# Designing a nanobody against a cold shock domain-containing protein

The target is a cold shock domain-containing protein from Actinomycetota: MGPIGLGVVVGFDEHAGYGTLRDDAGHEIFFHCTAIVDGSRTIETGTRVAFNITPGRRGDDEAGAVTALG

The starting nanobody, numbered sequentially like the target: QVQLVESGGGLAQAGGSLRLSCAASGRTSSILVMAWFRQPPGKEREFVAAGELSGDKTYYADSVKGRFTISRDNAKNTVYLQMNSLKPEDTAVYYCAAIVEDENRRYLVFSYWGQGTQVTVSS

The two are predicted to dock like this:
């Protein structure tokens, strides 16, 4: 189970099914639309999120369990 | 180093209330965010509420919005979760967690966690 961070969605490509969030220290991290926990596979830029840091396919970090905060 | 200790869990009836506390000790001036997570039986840990210690911004999971309130007492280095209108679905172990300033980490993460406190809501 990877560490949990907070960030903001800074980009999302609905056609490709992936996006980027930025944590509060300014680090950007990639996520697949399937990581969005509500199952919608879409998320608005500017959404505050919680996420897990997980290894990606190539071992790069990516965000899992992307959860919109209100 | 930061230590977090939760208290206030227990048994409540549906519609009732509980107040959880999380006391922080150690290098508390480095804390940036304090938050509550919960782990329902047989489910993964999920976000409940968070408070940023600068700017006083708060955030809530949709499932608790309007029923739970996060607050803090800076003099006591304590964060509270006021839980009103409790439902059986709120049954979980509740964890306090903190993000601290750490120049050596690639990401800001919840690196300090309490032991958890059980909340059980009966119908």

All structures and binding effects here are computed, not measured.

## p.Tyr59Phe/p.Leu108Ser/p.Phe110Leu

Against the starting design, this candidate is predicted to be a much poorer binder. Originally, Tyr59 in the binder's CDR2 loop rests on target Arg48 and Leu69. In CDR3, Leu108 touches target Asp24 and Ala25, while Phe110 covers Ile4 and Leu6. The candidate has no reliable pose, so the blame cannot be apportioned.

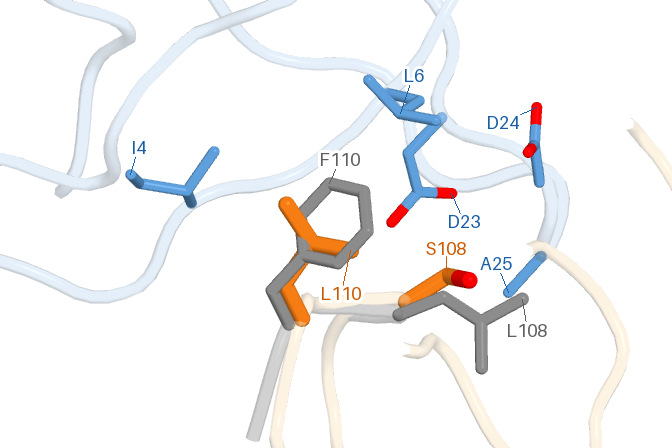
Close-up of p.Leu108Ser/p.Phe110Leu with target Ile4, Leu6, Asp23, Asp24 and Ala25; old side chains are gray, new ones orange and target residues blue. Each close-up shows one of several predicted models, with close polar atoms joined by dashes; a bond that most other predictions lack is treated as absent in the text.

## p.Tyr107Phe

The computed effect on binding is neutral. Both rings at this CDR3 position lie against target His27, Ile29, Ile53 and Asp61. Removing the hydroxyl costs a hydrogen bond to Asp61, which suggests the ring matters more than that bond.

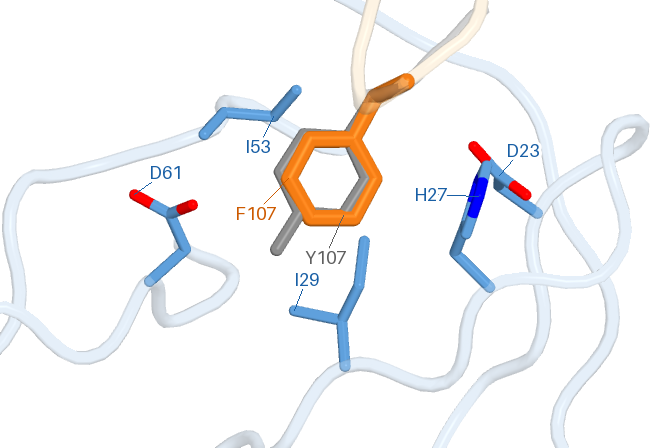
p.Tyr107Phe with target Asp23, His27, Ile29, Ile53 and Asp61.

## p.Glu101Asp

This variant is predicted to preserve affinity. Neither acid makes lasting contact with the target from this CDR3 position, so shortening the side chain apparently costs nothing here.

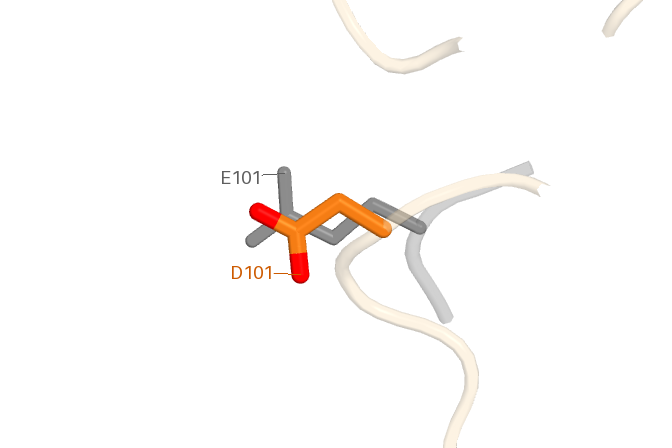
p.Glu101Asp, with no target residue near enough to draw.

## p.Glu52Met/p.Arg106Leu

Placed in the running best, this pair leaves modelled binding about where it was. In CDR2, Glu52 forms a salt bridge with target Arg48 but sits near the negative Asp24. Methionine only grazes the area, perhaps cancelling an attraction and a repulsion together. In CDR3, Leu106 keeps arginine's hydrogen bond to target His27, which uses the binder's backbone.

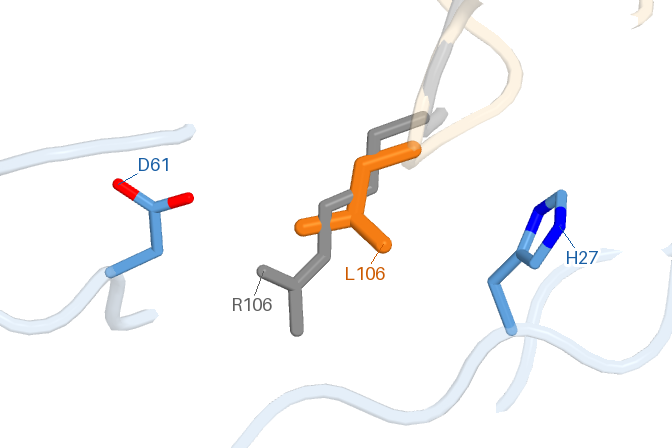
p.Arg106Leu with target His27 and Asp61.

## p.Arg105Ser

This change seems to do nothing to predicted binding. Arginine and serine alike only brush target His27, so this CDR3 position probably needs neither length nor charge.

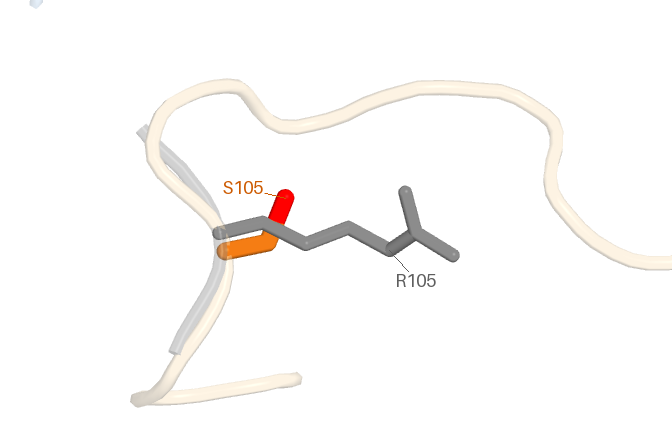
p.Arg105Ser, with no target residue within drawing range.

## p.Glu52Phe/p.Leu108Lys/p.Val109Gln

Against the running best, these changes are expected to leave a far poorer binder, and no dependable pose emerges. The acid facing target Arg48 is gone, a charge replaces Leu108, and polar glutamine replaces the valine lying on target Pro3 and Ile4. Any of these could contribute.

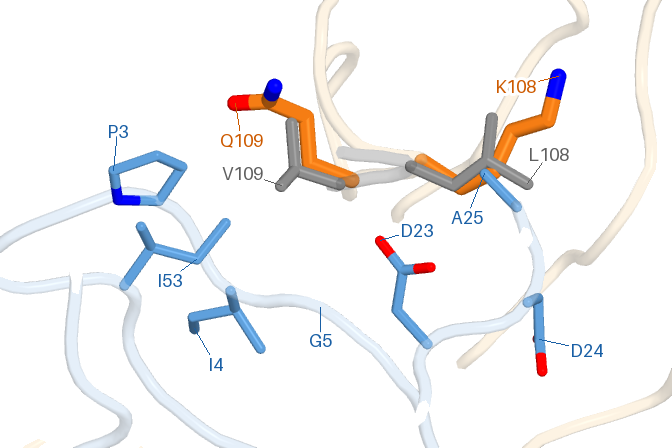
p.Leu108Lys/p.Val109Gln with target Pro3, Ile4, Asp23, Asp24 and Ala25.

## p.Arg106Lys/p.Tyr107Phe/p.Leu108Asn

The predicted effect is favorable, and this candidate becomes the running best. Lys106 keeps the backbone bond to target His27, now also leans on that residue, and forms a salt bridge with Asp61. Phe107 gives up its predecessor's hydrogen bond but adds contact with Asp23. Asn108 retains its backbone bond to Asp23 and its contact with Ala25, while leaving Asp24. Since p.Tyr107Phe alone is neutral, the gain probably involves its neighbors.

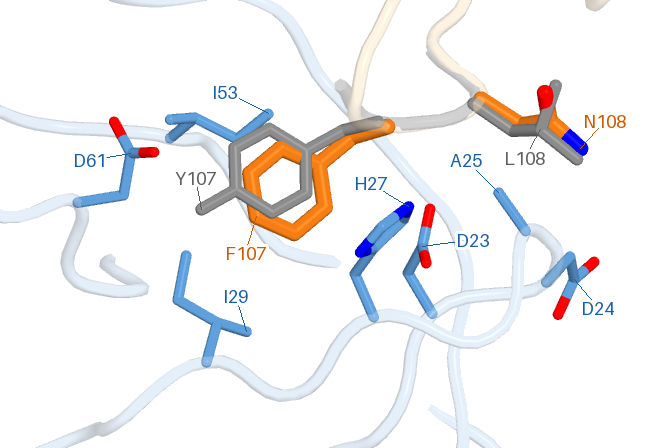
p.Tyr107Phe/p.Leu108Asn with target Asp23, Asp24, Ala25, His27, Ile29, Ile53 and Asp61.

## p.Phe107Ser/p.Phe110Ala

This variant is predicted to lower affinity sharply, and it cannot be placed reliably on the target. It removes the rings covering target Ile29 and Ile53 on one side and Ile4 and Leu6 on the other. Such small replacements would likely leave those hydrophobic surfaces poorly covered.

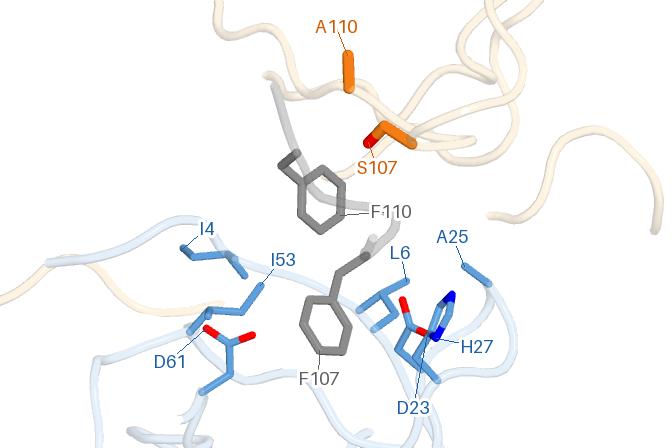
p.Phe107Ser/p.Phe110Ala laid onto the earlier design's pose, with target Ile4, Leu6, His27, Ile53 and Asp61.

## p.Tyr59Ser/p.Ile99His

In the running best, this pair shifts modelled binding very unfavorably. Binder Tyr59 had hydrogen-bonded to target Arg48 and rested against it, Leu69 and Gly70, a span serine is unlikely to match. In CDR3, a polar ring replaces the isoleucine touching target Leu6. Without a trustworthy pose, both changes remain suspects.

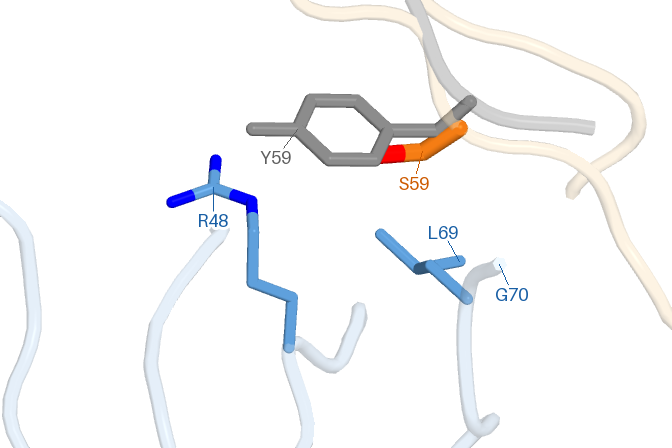
p.Tyr59Ser with target Arg48, Leu69 and Gly70.

## p.Ile99Phe/p.Lys106Tyr/p.Phe107Arg

These changes seem to hurt predicted binding badly, leaving no settled pose. They add bulk beside target Leu6, remove the lysine paired with Asp61, and put a charge where a ring met Ile29 and Ile53. Burying that charge could be costly, but the three effects cannot be separated.

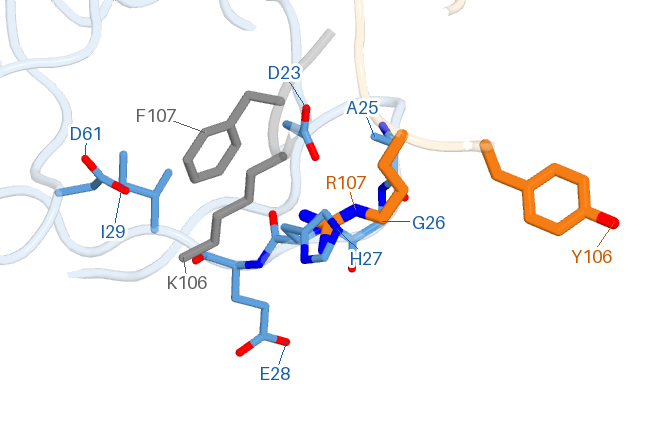
p.Lys106Tyr/p.Phe107Arg laid onto the earlier design's pose, with target Asp23, His27, Glu28, Ile29 and Asp61.

## p.Phe107Tyr/p.Asn108Lys

Against the running best, the binder is predicted to be essentially unchanged. Tyr107 regains the hydrogen bond to target Asp61 but leaves Asp23. Lys108 touches Asp24 and Ala25 while losing the backbone bond to Asp23, and framework Lys65 slips off target Gly70. Gains and losses may balance. Lysine at 108 is thus tolerable in this setting.

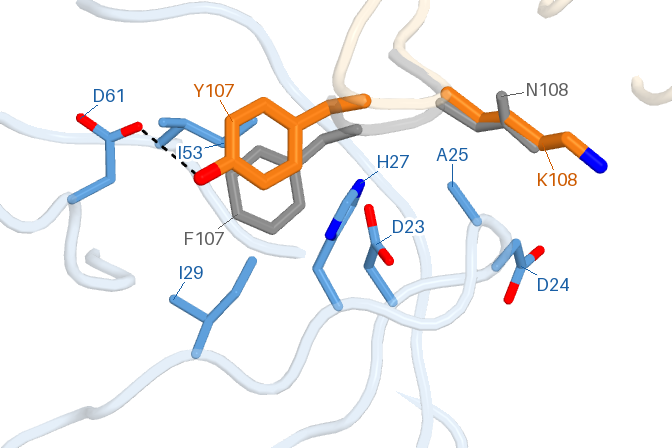
p.Phe107Tyr/p.Asn108Lys with target Asp23, Asp24, Ala25, His27, Ile29, Ile53 and Asp61.

## p.Ile99Glu

The computed effect on binding is favorable, and Glu99 joins the running best. It keeps isoleucine's contact with target Leu6 and also reaches Asp24, which binder Asn108 now touches too. The extra packing may help, but two neighboring acids should repel, so the contacts do not fully explain the gain.

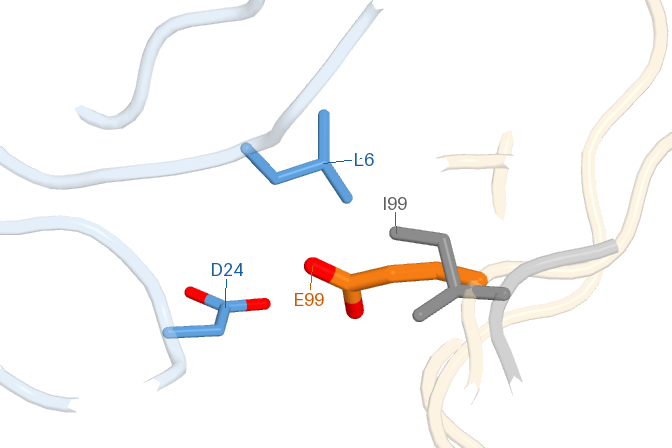
p.Ile99Glu with target Leu6 and Asp24.

## p.Gly55Ser/p.Asn108Ala

This variant is predicted to enhance affinity, and both changes are carried forward. Position 55 in CDR2 makes no lasting target contact with either residue. Ala108 keeps the backbone bond to target Asp23 and the contact with Asp24, but releases Ala25. Binder Glu101 now touches Ala25, and Glu99 gains a hydrogen bond to the backbone of target Leu6. The smaller residue may let CDR3 settle, though a contribution from Ser55 cannot be excluded.

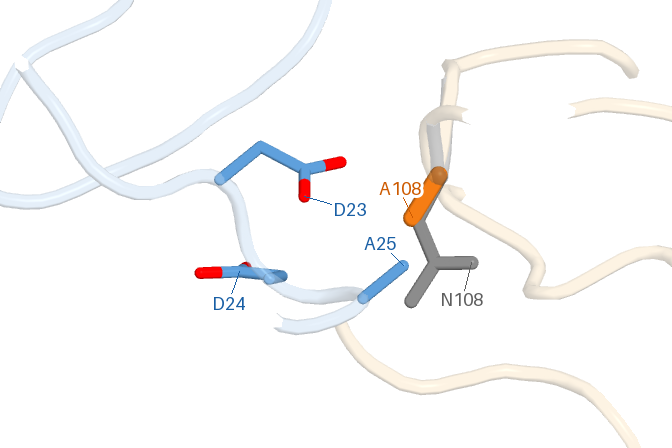
p.Asn108Ala with target Asp23, Asp24 and Ala25.

## p.Glu99Arg

Placed in the running best, this change shifts predicted binding steeply downward. Arg99 forms a salt bridge with target Asp24 but loses both the packing and the hydrogen bond at Leu6. Binder Val33 also leaves Leu6, Glu101 leaves Ala25, and Lys106 trades packing on His27 for a renewed salt bridge with Asp61. The fit against Leu6 appears to be worth more than complementary charges.

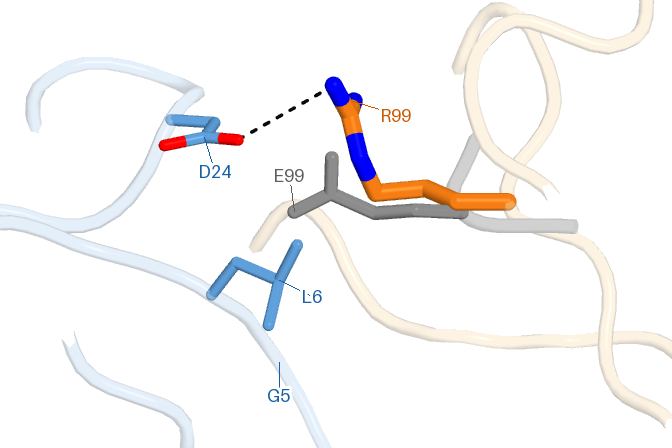
p.Glu99Arg with target Gly5, Leu6 and Asp24.

## p.Glu99Tyr/p.Glu101Asp

The pair seems to hurt modelled binding severely. Tyr99 touches target Gly5, Leu6 and Asp24 but lacks the hydrogen bond to Leu6's backbone. Asp101 no longer reaches Ala25, and Ala108 loses Asp24, although Lys106 regains its salt bridge with Asp61. The earlier neutral result for p.Glu101Asp cannot clear it, because Glu101 had no steady contact to lose then.

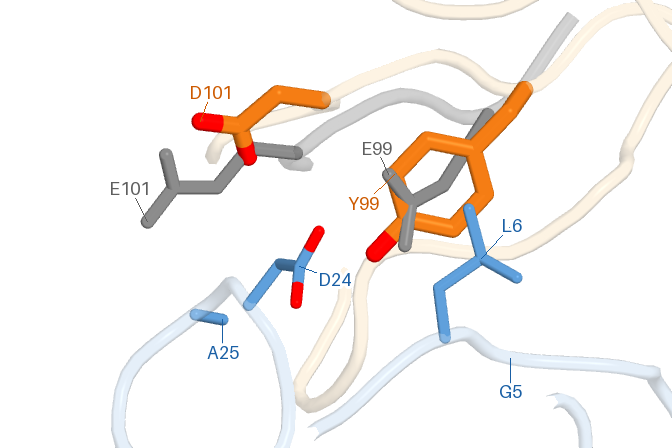
p.Glu99Tyr/p.Glu101Asp with target Gly5, Leu6, Asp24 and Ala25.

## p.Phe107Tyr/p.Ala108Arg

Against the running best, this candidate is predicted to be a much poorer binder. Tyr107 adds a hydrogen bond to target Asp61, Arg108 extends to Ala25, and Phe110 gains Gly5. However, Glu99 loses its hold on target Leu6, and Glu101 leaves Ala25. Arginine may displace these neighbors in the current loop, though it is not tested alone.

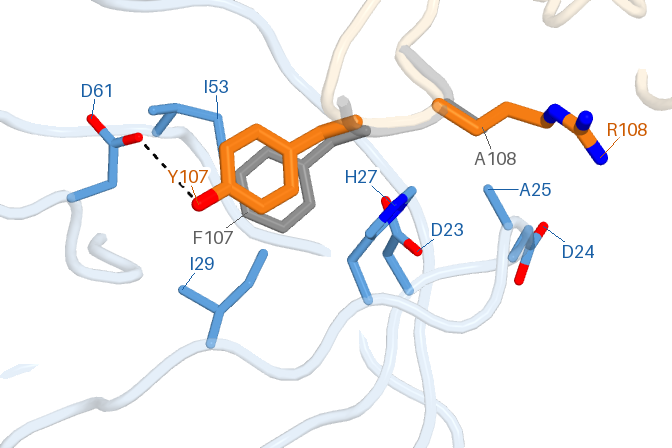
p.Phe107Tyr/p.Ala108Arg with target Asp23, Asp24, Ala25, His27, Ile29, Ile53 and Asp61.

## p.Lys106Arg/p.Phe107Tyr

The computed effect is detrimental. Arg106 keeps the backbone bond to target His27 but loses lysine's packing there. Tyr107's hydrogen bond to Asp61 and a new contact between Ala108 and target Ala25 apparently do not compensate. Since the two rings were interchangeable earlier, the loss at 106 is the likelier cause.

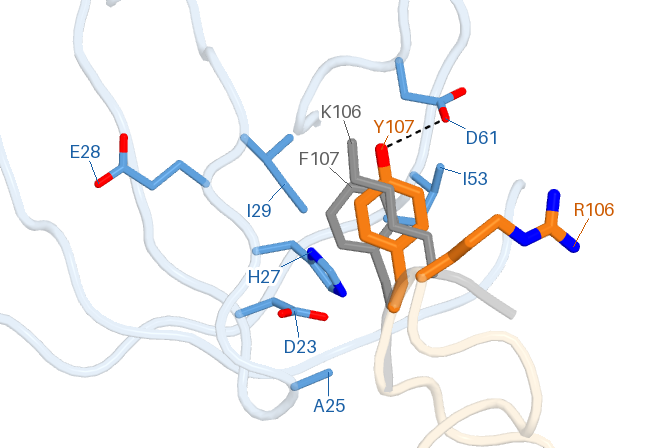
p.Lys106Arg/p.Phe107Tyr with target Asp23, His27, Ile29, Ile53 and Asp61.

## What this target wants from a binder

The best design overall carries p.Gly55Ser/p.Ile99Glu/p.Arg106Lys/p.Tyr107Phe/p.Leu108Ala. It is predicted to bind far better than the starting nanobody, with a confidently modelled interface.

Its sequence is: QVQLVESGGGLAQAGGSLRLSCAASGRTSSILVMAWFRQPPGKEREFVAAGELSSDKTYYADSVKGRFTISRDNAKNTVYLQMNSLKPEDTAVYYCAAEVEDENRKFAVFSYWGQGTQVTVSS

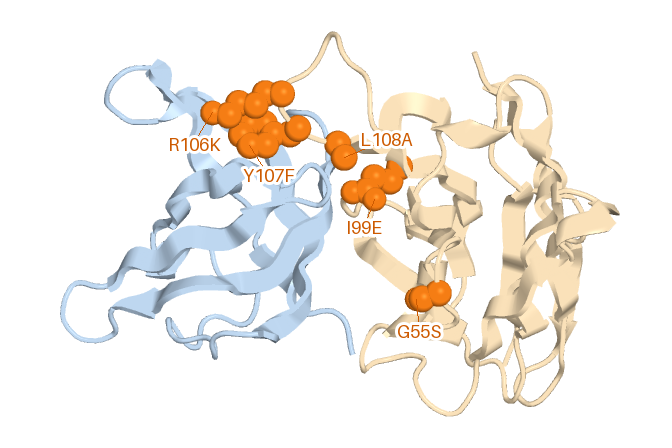
The final complex, with the target pale blue, the binder pale orange and side chains that differ from the start as orange spheres.

The predictions favor hydrophobic cover for target Pro3, Ile4 and Leu6, supplied by binder Val33, Phe37, Val109, Phe110 and Trp113. They also favor an aromatic ring at 107 against target His27, Ile29 and Ile53, with no need for a hydroxyl. Backbone hydrogen bonds from binder positions 60, 106, 108 and 110 fasten the interface. Phe47 and Tyr59 cover target Leu69, while Glu52 pairs with Arg48 but appears replaceable.

Within CDR3, the preferred combination is glutamate at 99 to engage target Leu6, lysine at 106 against His27, and a small alanine at 108, with Glu101 reaching Ala25.

The models argue against arginine at 99, despite its salt bridge. They also discourage rings at 99, arginine at 108, and removing the rings at 59, 107 or 110, although that evidence comes from combined changes. On this target, a new salt bridge or hydrogen bond is not expected to pay if it disturbs the surrounding fit.